# Editing a minibinder against a DUF4355 domain-containing protein

The target was a DUF4355 domain-containing protein from Lactobacillaceae.

Target sequence: MKLMKTNLQYFADPDPDGKSKSDKTYTQEDVNKMMAAKAHEVEQSHESEWQKQQDELKAKYLKEGENRAQMTAEEKAKAALDDERQAFQQEQADFAKQQEAQKRKDALAATRELLSSKGLPTTFAETLTDIDPQQRQTNVDAFEKTFTGAVDQEISERSKGKRTPQGGNSGPAITTGGEITRKEFESMKPAERMDLYRSDKELYQKLKGSN

Starting binder: SNYVDPKNPTPAELALLFKLHERLKKILAEGKDAELDFIYAFYRLLEKIFEANKDKAAAVKKEMAQ

Here is the predicted structure of the unmutated complex.
């Protein structure tokens, strides 16, 4: 509604500052008429009447042939309103973007809580999260079943004694080289070291930590 | 509910498992997680699932790459 305030400024400007008596007399007579006769208590219920009054004042000045100066001011006021509309539209876009970011952040936090409540690693939350609560629940449930199965299988393999320290015949069911010396470790290619770490973490850490 | 059948995963389940597989590669390469042996068991399980469903997994992987 700033355009209405801008237009009011042009049409309803009584001239209060540094004025001669004749300027004040003409404006004062109009202001006195407006201020004295129309004061106050009728106004609460007539905001639409205020708008109609502004429209009538605008039409009057157009009729009186001062239209060029008022049209230029009106064009300026319209440009200012367009600028404010564009600023508001940008603010709406920024708010929508922030709201989307917040929804994503909330979804991620909810996914971490789902994982934590099930005793699952939360490092997978970004992979499993979704804006849709049912979809992230579906993802976490599928991960839970698959990961728990892998964990149970690994625990079962350990219970059967399939992980032996290096020593006897290799025995490490996951380790491809049962007899890995420090020299052999230091000459391993990066991919081979990663495979060792994947197959026998304790041996990897022992070999890496020994210098 | 959302059980992944190792013998017959849906394409949507395979797509999720491929995303997890890529995440697992990064975790194992970094070597910082305290439970890396269970993470590795999960990685191996995913590879078994992909091998058991080789044609479907290849189709899903192609579609994920566009």
């Amino acid at each position: 509604m700033k355009l209405m305030k801008t237009n009011l400024q042009y049409f309803a400007d009584p001239d209060p500052d540094g004025k001669s008596k004749s300027d004040k007399t003409y404006t004062q007579e109009d202001v006195n008429k407006m201020m004295a006769a129309k004061a106050h208590e009728v106004e609460q219920s007539h905001e639409s009447e205020w708008q109609k009054q502004q429209d009538e004042l605008k039409a009057k000045y157009l009729k009186e042939g001062e239209n060029r100066a008022q049209m230029t001011a009106e064009e300026k006021a319209k440009a200012a309103l367009d600028d404010e509309r564009q600023a508001f539209q940008q603010e709406q876009a920024d708010f929508a973007k922030q709201q989307e970011a917040q929804k994503r952040k909330d979804a991620l936090a909810a996914t971490r809580e789902l994982l934590s409540s099930k005793g699952l690693p939360t490092t997978f939350a970004e992979t499993l999260t979704d804006i849709d609560p049912q979809q992230r629940q579906t993802n976490v449930d599928a991960f839970e079943k698959t990961f728990t199965g892998a964990v149970d299988q690994e625990i079962s393999e350990r219970s059967k004694g399939k992980r032996t320290p290096q020593g006897g015949n290799s025995g490490p069911a996951i380790t491809t080289g049962g007899e890995i010396t420090r020299k052999e470790f230091e000459s391993m290619k990066p991919a081979e070291r990663m495979d060792l770490y994947r197959s026998d973490k304790e041996l990897y850490q022992k070999l890496k930590g020994s210098n | 509910s959302n059980y992944v059948d190792p013998k017959n995963p849906t394409p949507a389940e395979l797509a999720l498992l491929f995303k997890l597989h890529e995440r697992l590669k990064k975790i194992l390469a970094e070597g910082k997680d305290a439970e890396l042996d269970f993470i590795y068991a999960f990685y191996r399980l995913l590879e078994k699932i992909f091998e058991a469903n080789k044609d479907k997994a290849a189709a899903v992987k192609k579609e994920m790459a566009q």

Every structure and binding outcome here was computed rather than measured.

## Leu20Phe

The first mutant changed Leu20, in the binder's first helix, which sat against the target's Phe124, Thr127, Leu128 and Phe143. The predicted verdict was a large loss relative to the parent, meaning the best design so far, here the starting binder.

The mutant could not be placed on the target with confidence. A rigid aromatic ring was probably too bulky for the space that leucine filled, and the edit was dropped.

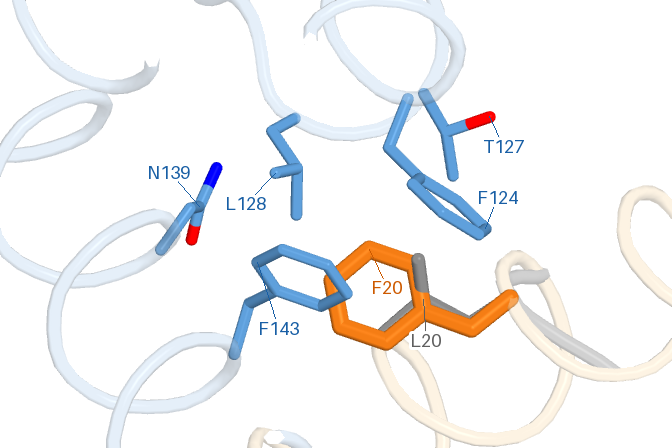
Leu20Phe, with the old side chain in gray, the new one in orange, and target residues including Phe124, Leu128 and Phe143 in blue. Only one of the repeated predictions is pictured each time, with dashes for its possible hydrogen bonds; the text counts only contacts that most of the models share.

## Asn2Leu

Asn2, in the loop at the binder's N-terminus, only grazed the target's Asp141 and Lys145. After Asn2Leu, the binder was predicted to hold the target about as tightly as the parent did.

The binder shifted, and the leucine rested on the target's Thr138. A new contact from a presumably mobile chain end seemed to add little, so the parent stayed.

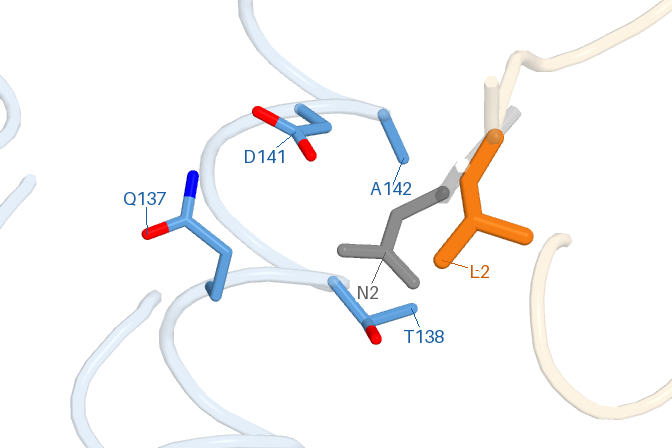
Asn2Leu beside the target's Gln137, Thr138, Asp141 and Ala142.

## Lys19Asn

Lys19, in the binder's first helix, made only glancing contact with the target's Thr127. Introducing Lys19Asn sharply lowered the predicted affinity.

No reliable bound arrangement emerged, which so faint a contact does not explain. Asparagine is less suited to helices than lysine, so it may have unsettled the helix that presents the neighboring Leu20.

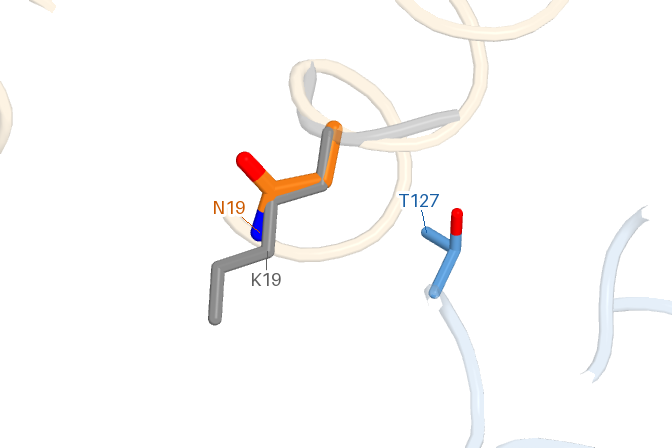
Lys19Asn near the target's Thr127.

## Leu16His

Leu16, one turn from Leu20 in the binder, lay against the target's Leu128 and Asn139. For Leu16His, the computed verdict was a heavy loss.

This mutant's position on the target was also uncertain. Histidine's polar ring generally needs hydrogen-bond partners when buried, and it was likely a poor substitute in a leucine-to-leucine contact.

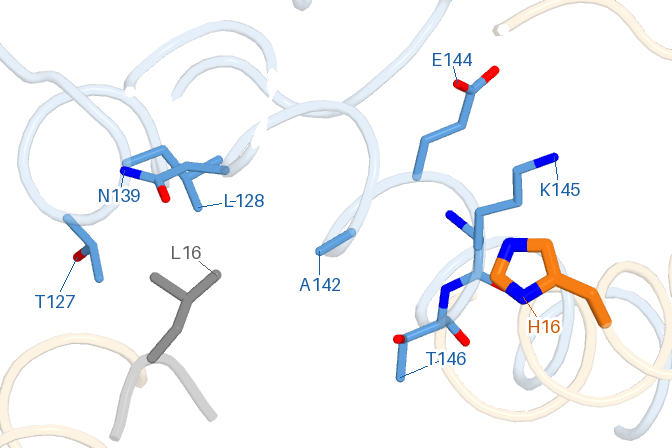
Leu16His among target residues including Thr127, Leu128, Asn139 and Ala142.

## Leu17Phe

Leu17, also in the binder's first helix, just reached the target's Thr146. After Leu17Phe, the binder was predicted to hold on far more tightly than the parent did.

The phenylalanine made full contact with Thr146, while the binder shifted and its Tyr3 came off the target's Lys145. The larger ring plausibly filled a gap that leucine had left, and threonine, though polar, offers a methyl group to lean on. This mutant became the parent.

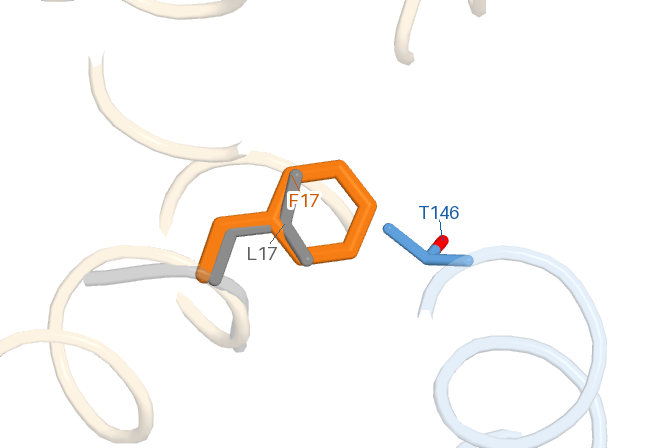
Leu17Phe next to the target's Thr146.

## Ile27Asn

Further along the same binder helix, Ile27 leaned on the target's Phe124. Introducing Ile27Asn raised the predicted affinity.

The asparagine itself only brushed the target's Thr123, but the contacts around it changed. The binder's Asp33 settled against Thr123 and formed a hydrogen bond with it, while the binder's Arg23 traded a hydrogen bond to Thr123 for a salt bridge with the target's Glu126. Elsewhere, the salt bridge from binder Asp37 to target Arg158 was lost.

The benefit probably came from this rearranged polar network more than from the new side chain's own contact. The parent now carried Leu17Phe+Ile27Asn.

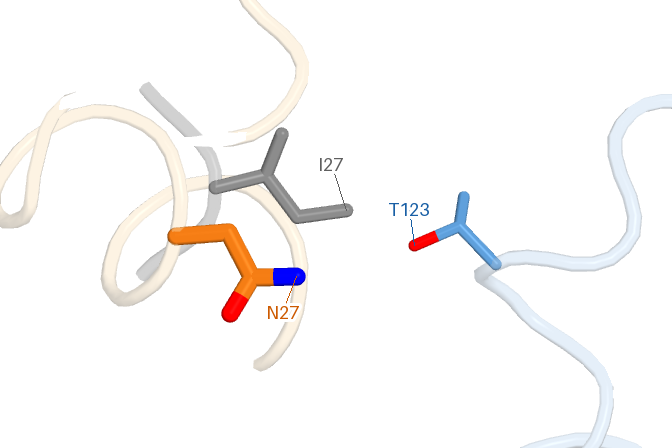
Ile27Asn alongside the target's Thr123.

## Leu20Val

In the new parent, Leu20 still nestled among the target's Phe124, Thr127, Leu128 and Phe143. The modelled verdict on Leu20Val was a large loss.

No convincing complex was found. Valine is hydrophobic too, but it is shorter and branches next to the backbone, so it may have both fallen short of the patch and weakened the helix.

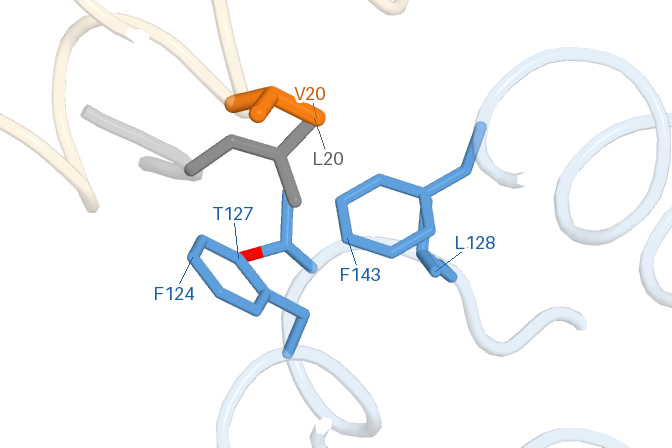
Leu20Val with the target's Phe124, Thr127, Leu128 and Phe143.

## Leu20Tyr

This mutant put tyrosine in place of the same binder leucine, facing the same largely hydrophobic patch. After Leu20Tyr, the binder was expected to grip the target much more loosely than the parent did.

Once again, its placement was unreliable. With phenylalanine, valine and tyrosine all faring badly, the simplest reading was that this site depended on leucine's size and shape as well as its hydrophobicity.

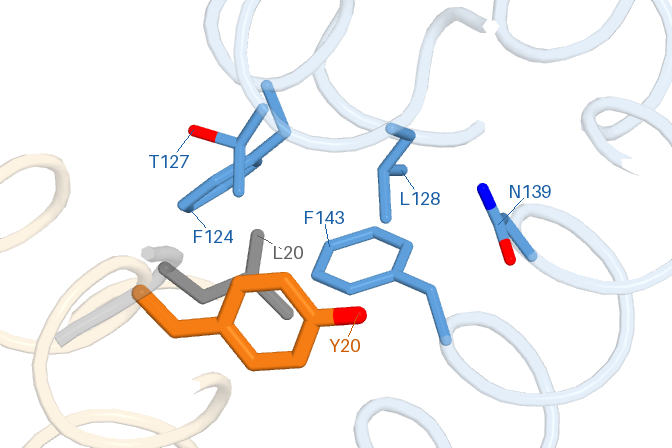
Leu20Tyr amid the target's Phe124, Thr127, Leu128, Asn139 and Phe143.

## Leu45Ile

Leu45, in the binder's second helix, rested on the target's Thr146 and Ala150. Introducing Leu45Ile greatly reduced the computed affinity.

Isoleucine kept the contact with Ala150 but not with Thr146. The binder also moved, separating its Asp33 from the target's Thr123 and its Phe42 from the target's Phe124. Since leucine and isoleucine are the same size, the position of the branch was the likely cause.

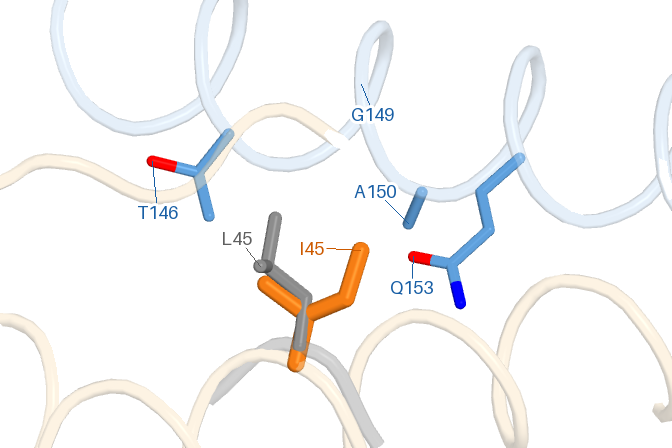
Leu45Ile by the target's Thr146, Gly149, Ala150 and Gln153.

## Phe38Leu

Phe38, in the loop just before the binder's second helix, covered the target's Val151, Glu154 and Ile155. Phe38Leu came out as a large predicted loss.

Leucine reached Val151 and Glu154 but no longer Ile155. In the shifted complex, binder Asp37 regained its salt bridge to target Arg158, while the binder's Asp33 and Phe42 left the target's Thr123 and Phe124, respectively. The broad ring seemed necessary to span this stretch of target helix.

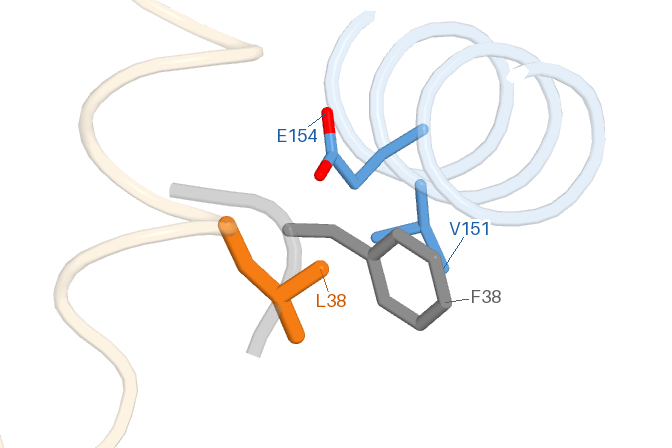
Phe38Leu beside the target's Val151 and Glu154.

## Leu36Lys

Leu36, in the loop between the binder's helices, skimmed the target's Pro121 and Thr123. After Leu36Lys, the modelled hold on the target was far looser than the parent's.

The lysine found no lasting partner. The binder moved so that its Glu35 met the target's Tyr197, and again its Asp33 lost Thr123 and its Phe42 lost Phe124. A long, charged side chain may have been ill suited to the nonpolar surface of the target's proline.

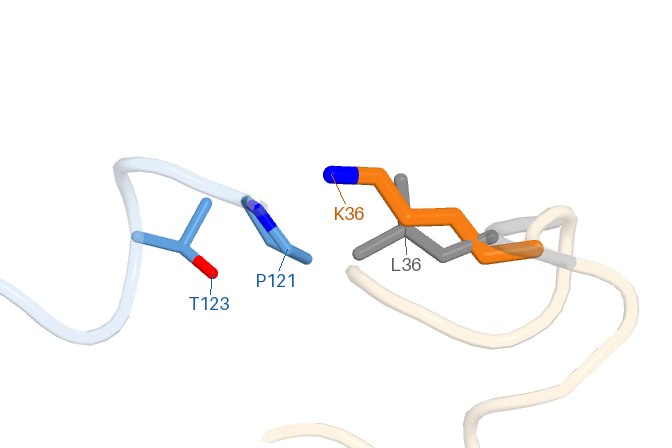
Leu36Lys near the target's Pro121 and Thr123.

## Asn2Gln

In the current parent, Asn2 lay against the target's Thr148. Introducing Asn2Gln, which adds one methylene group, lowered the predicted affinity steeply.

Glutamine only grazed the target's Lys145. As the binder shifted, its Asp37 paired with target Arg158, but its Asp33 lost the hydrogen bond to Thr123 and its Phe42 came off Phe124. Leucine had been tolerated here in a different parent, so the position may have become more demanding once it touched Thr148.

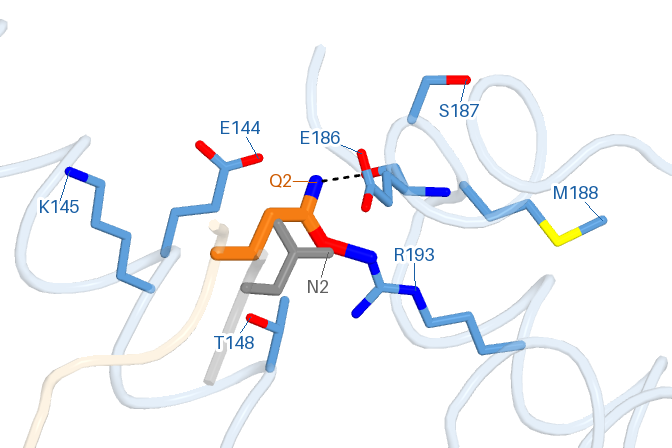
Asn2Gln with target residues including Glu144, Lys145 and Thr148.

## Val4Leu

Val4, in the binder's N-terminal loop, sat on the target's Lys145 and Thr146. The computed verdict on Val4Leu was a substantial loss.

Leucine kept both contacts, and the binder's Phe38 even picked up the target's Phe147. However, the binder had moved, breaking its links from Arg23 to the target's Glu126 and from Asp33 to Thr123. The longer side chain may have nudged those polar pairs out of alignment.

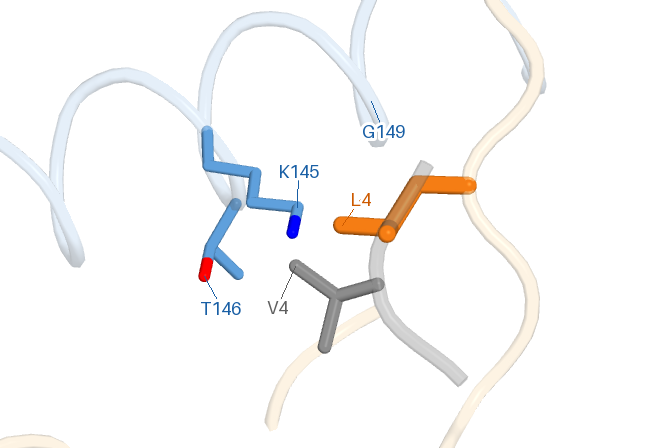
Val4Leu next to the target's Lys145, Thr146 and Gly149.

## Ile49Met

Ile49, in the binder's second helix, had only a faint contact with the target's Thr146. After Ile49Met, the binder was predicted to hold on much more weakly than the parent did.

Methionine touched Thr146 just as lightly. The binder shifted, with its Phe17 gaining the target's Ala142 and its Phe42 losing the target's Phe124. These modest changes do not readily account for so large a drop.

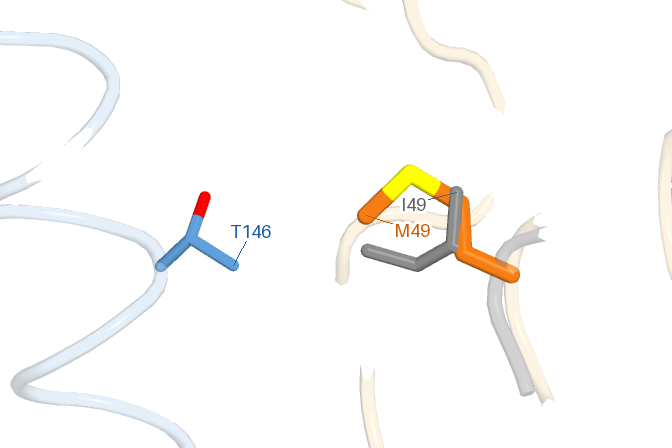
Ile49Met close to the target's Thr146.

## Leu36Val

This mutant returned to the binder's Leu36 and its light contact with the target's Pro121 and Thr123. Introducing Leu36Val left the predicted affinity about where it was.

Valine settled onto Pro121, while a shift took the binder's Leu20 off the target's Phe143, and the two changes may have cancelled out. Together with Leu36Lys, this suggested that the position accepted a smaller nonpolar residue more readily than a positive charge. The edit was not carried forward.

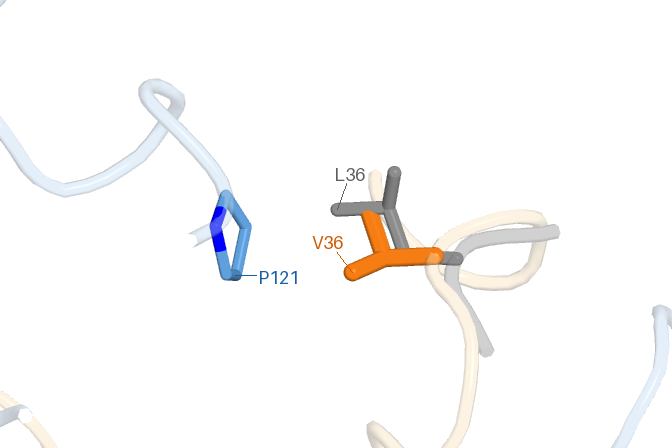
Leu36Val by the target's Pro121.

## Leu46Tyr

Leu46, in the binder's second helix, lay just within reach of the target's Thr146. The predicted verdict on Leu46Tyr was a severe loss.

There was no trustworthy complex to inspect, and the original contact was too slight to explain the result. One possibility is that the bulky tyrosine disturbed the packing between the binder's own helices.

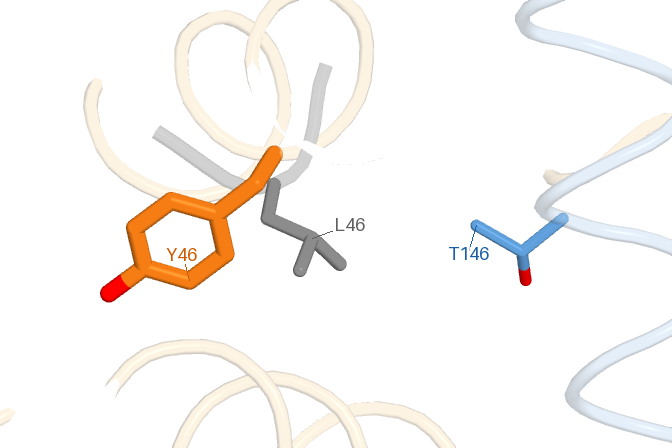
Leu46Tyr alongside the target's Thr146.

## Leu17Phe+Ile27Asn and what the target wants

The best design was Leu17Phe+Ile27Asn, which had a confidently modelled interface and was predicted to bind far better than the start.

Final binder: SNYVDPKNPTPAELALFFKLHERLKKNLAEGKDAELDFIYAFYRLLEKIFEANKDKAAAVKKEMAQ

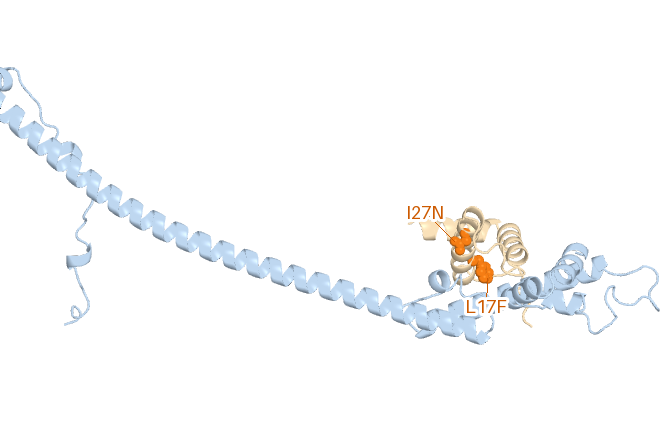
The whole final complex, with the target in pale blue, the binder in pale orange and the Leu17Phe+Ile27Asn side chains as orange spheres.

The predictions favor a closely fitted hydrophobic face. On the binder's first helix, that means leucine at 16 against the target's Leu128 and Asn139, phenylalanine at 17 to reach Thr146, and leucine at 20 among Phe124, Thr127, Leu128 and Phe143. Further along, they favor phenylalanine at 38 across the target's Val151, Glu154 and Ile155, and leucine at 45 on Thr146 and Ala150. The binder's Leu24, Ile39 and Phe42 also met the target's Phe124, with Phe42 extending to Phe143, Thr146, Phe147 and Ala150, although none of them was varied.

At the edge, the predictions favor asparagine at binder position 27, accompanied by polar links from the binder's Arg23 and Asp33 to the target's Glu126 and Thr123. In that setting they also prefer the compact Asn2 and Val4 in the binder's N-terminal loop, and leucine or valine at 36.

The binder edits to avoid are aromatic rings or valine at 20, histidine at 16, lysine at 36, leucine at 38 and isoleucine at 45. Light contact does not make a position free to change, either: the binder's Lys19, Leu46 and Ile49 hardly met the target, yet the one edit tried at each greatly weakened predicted binding.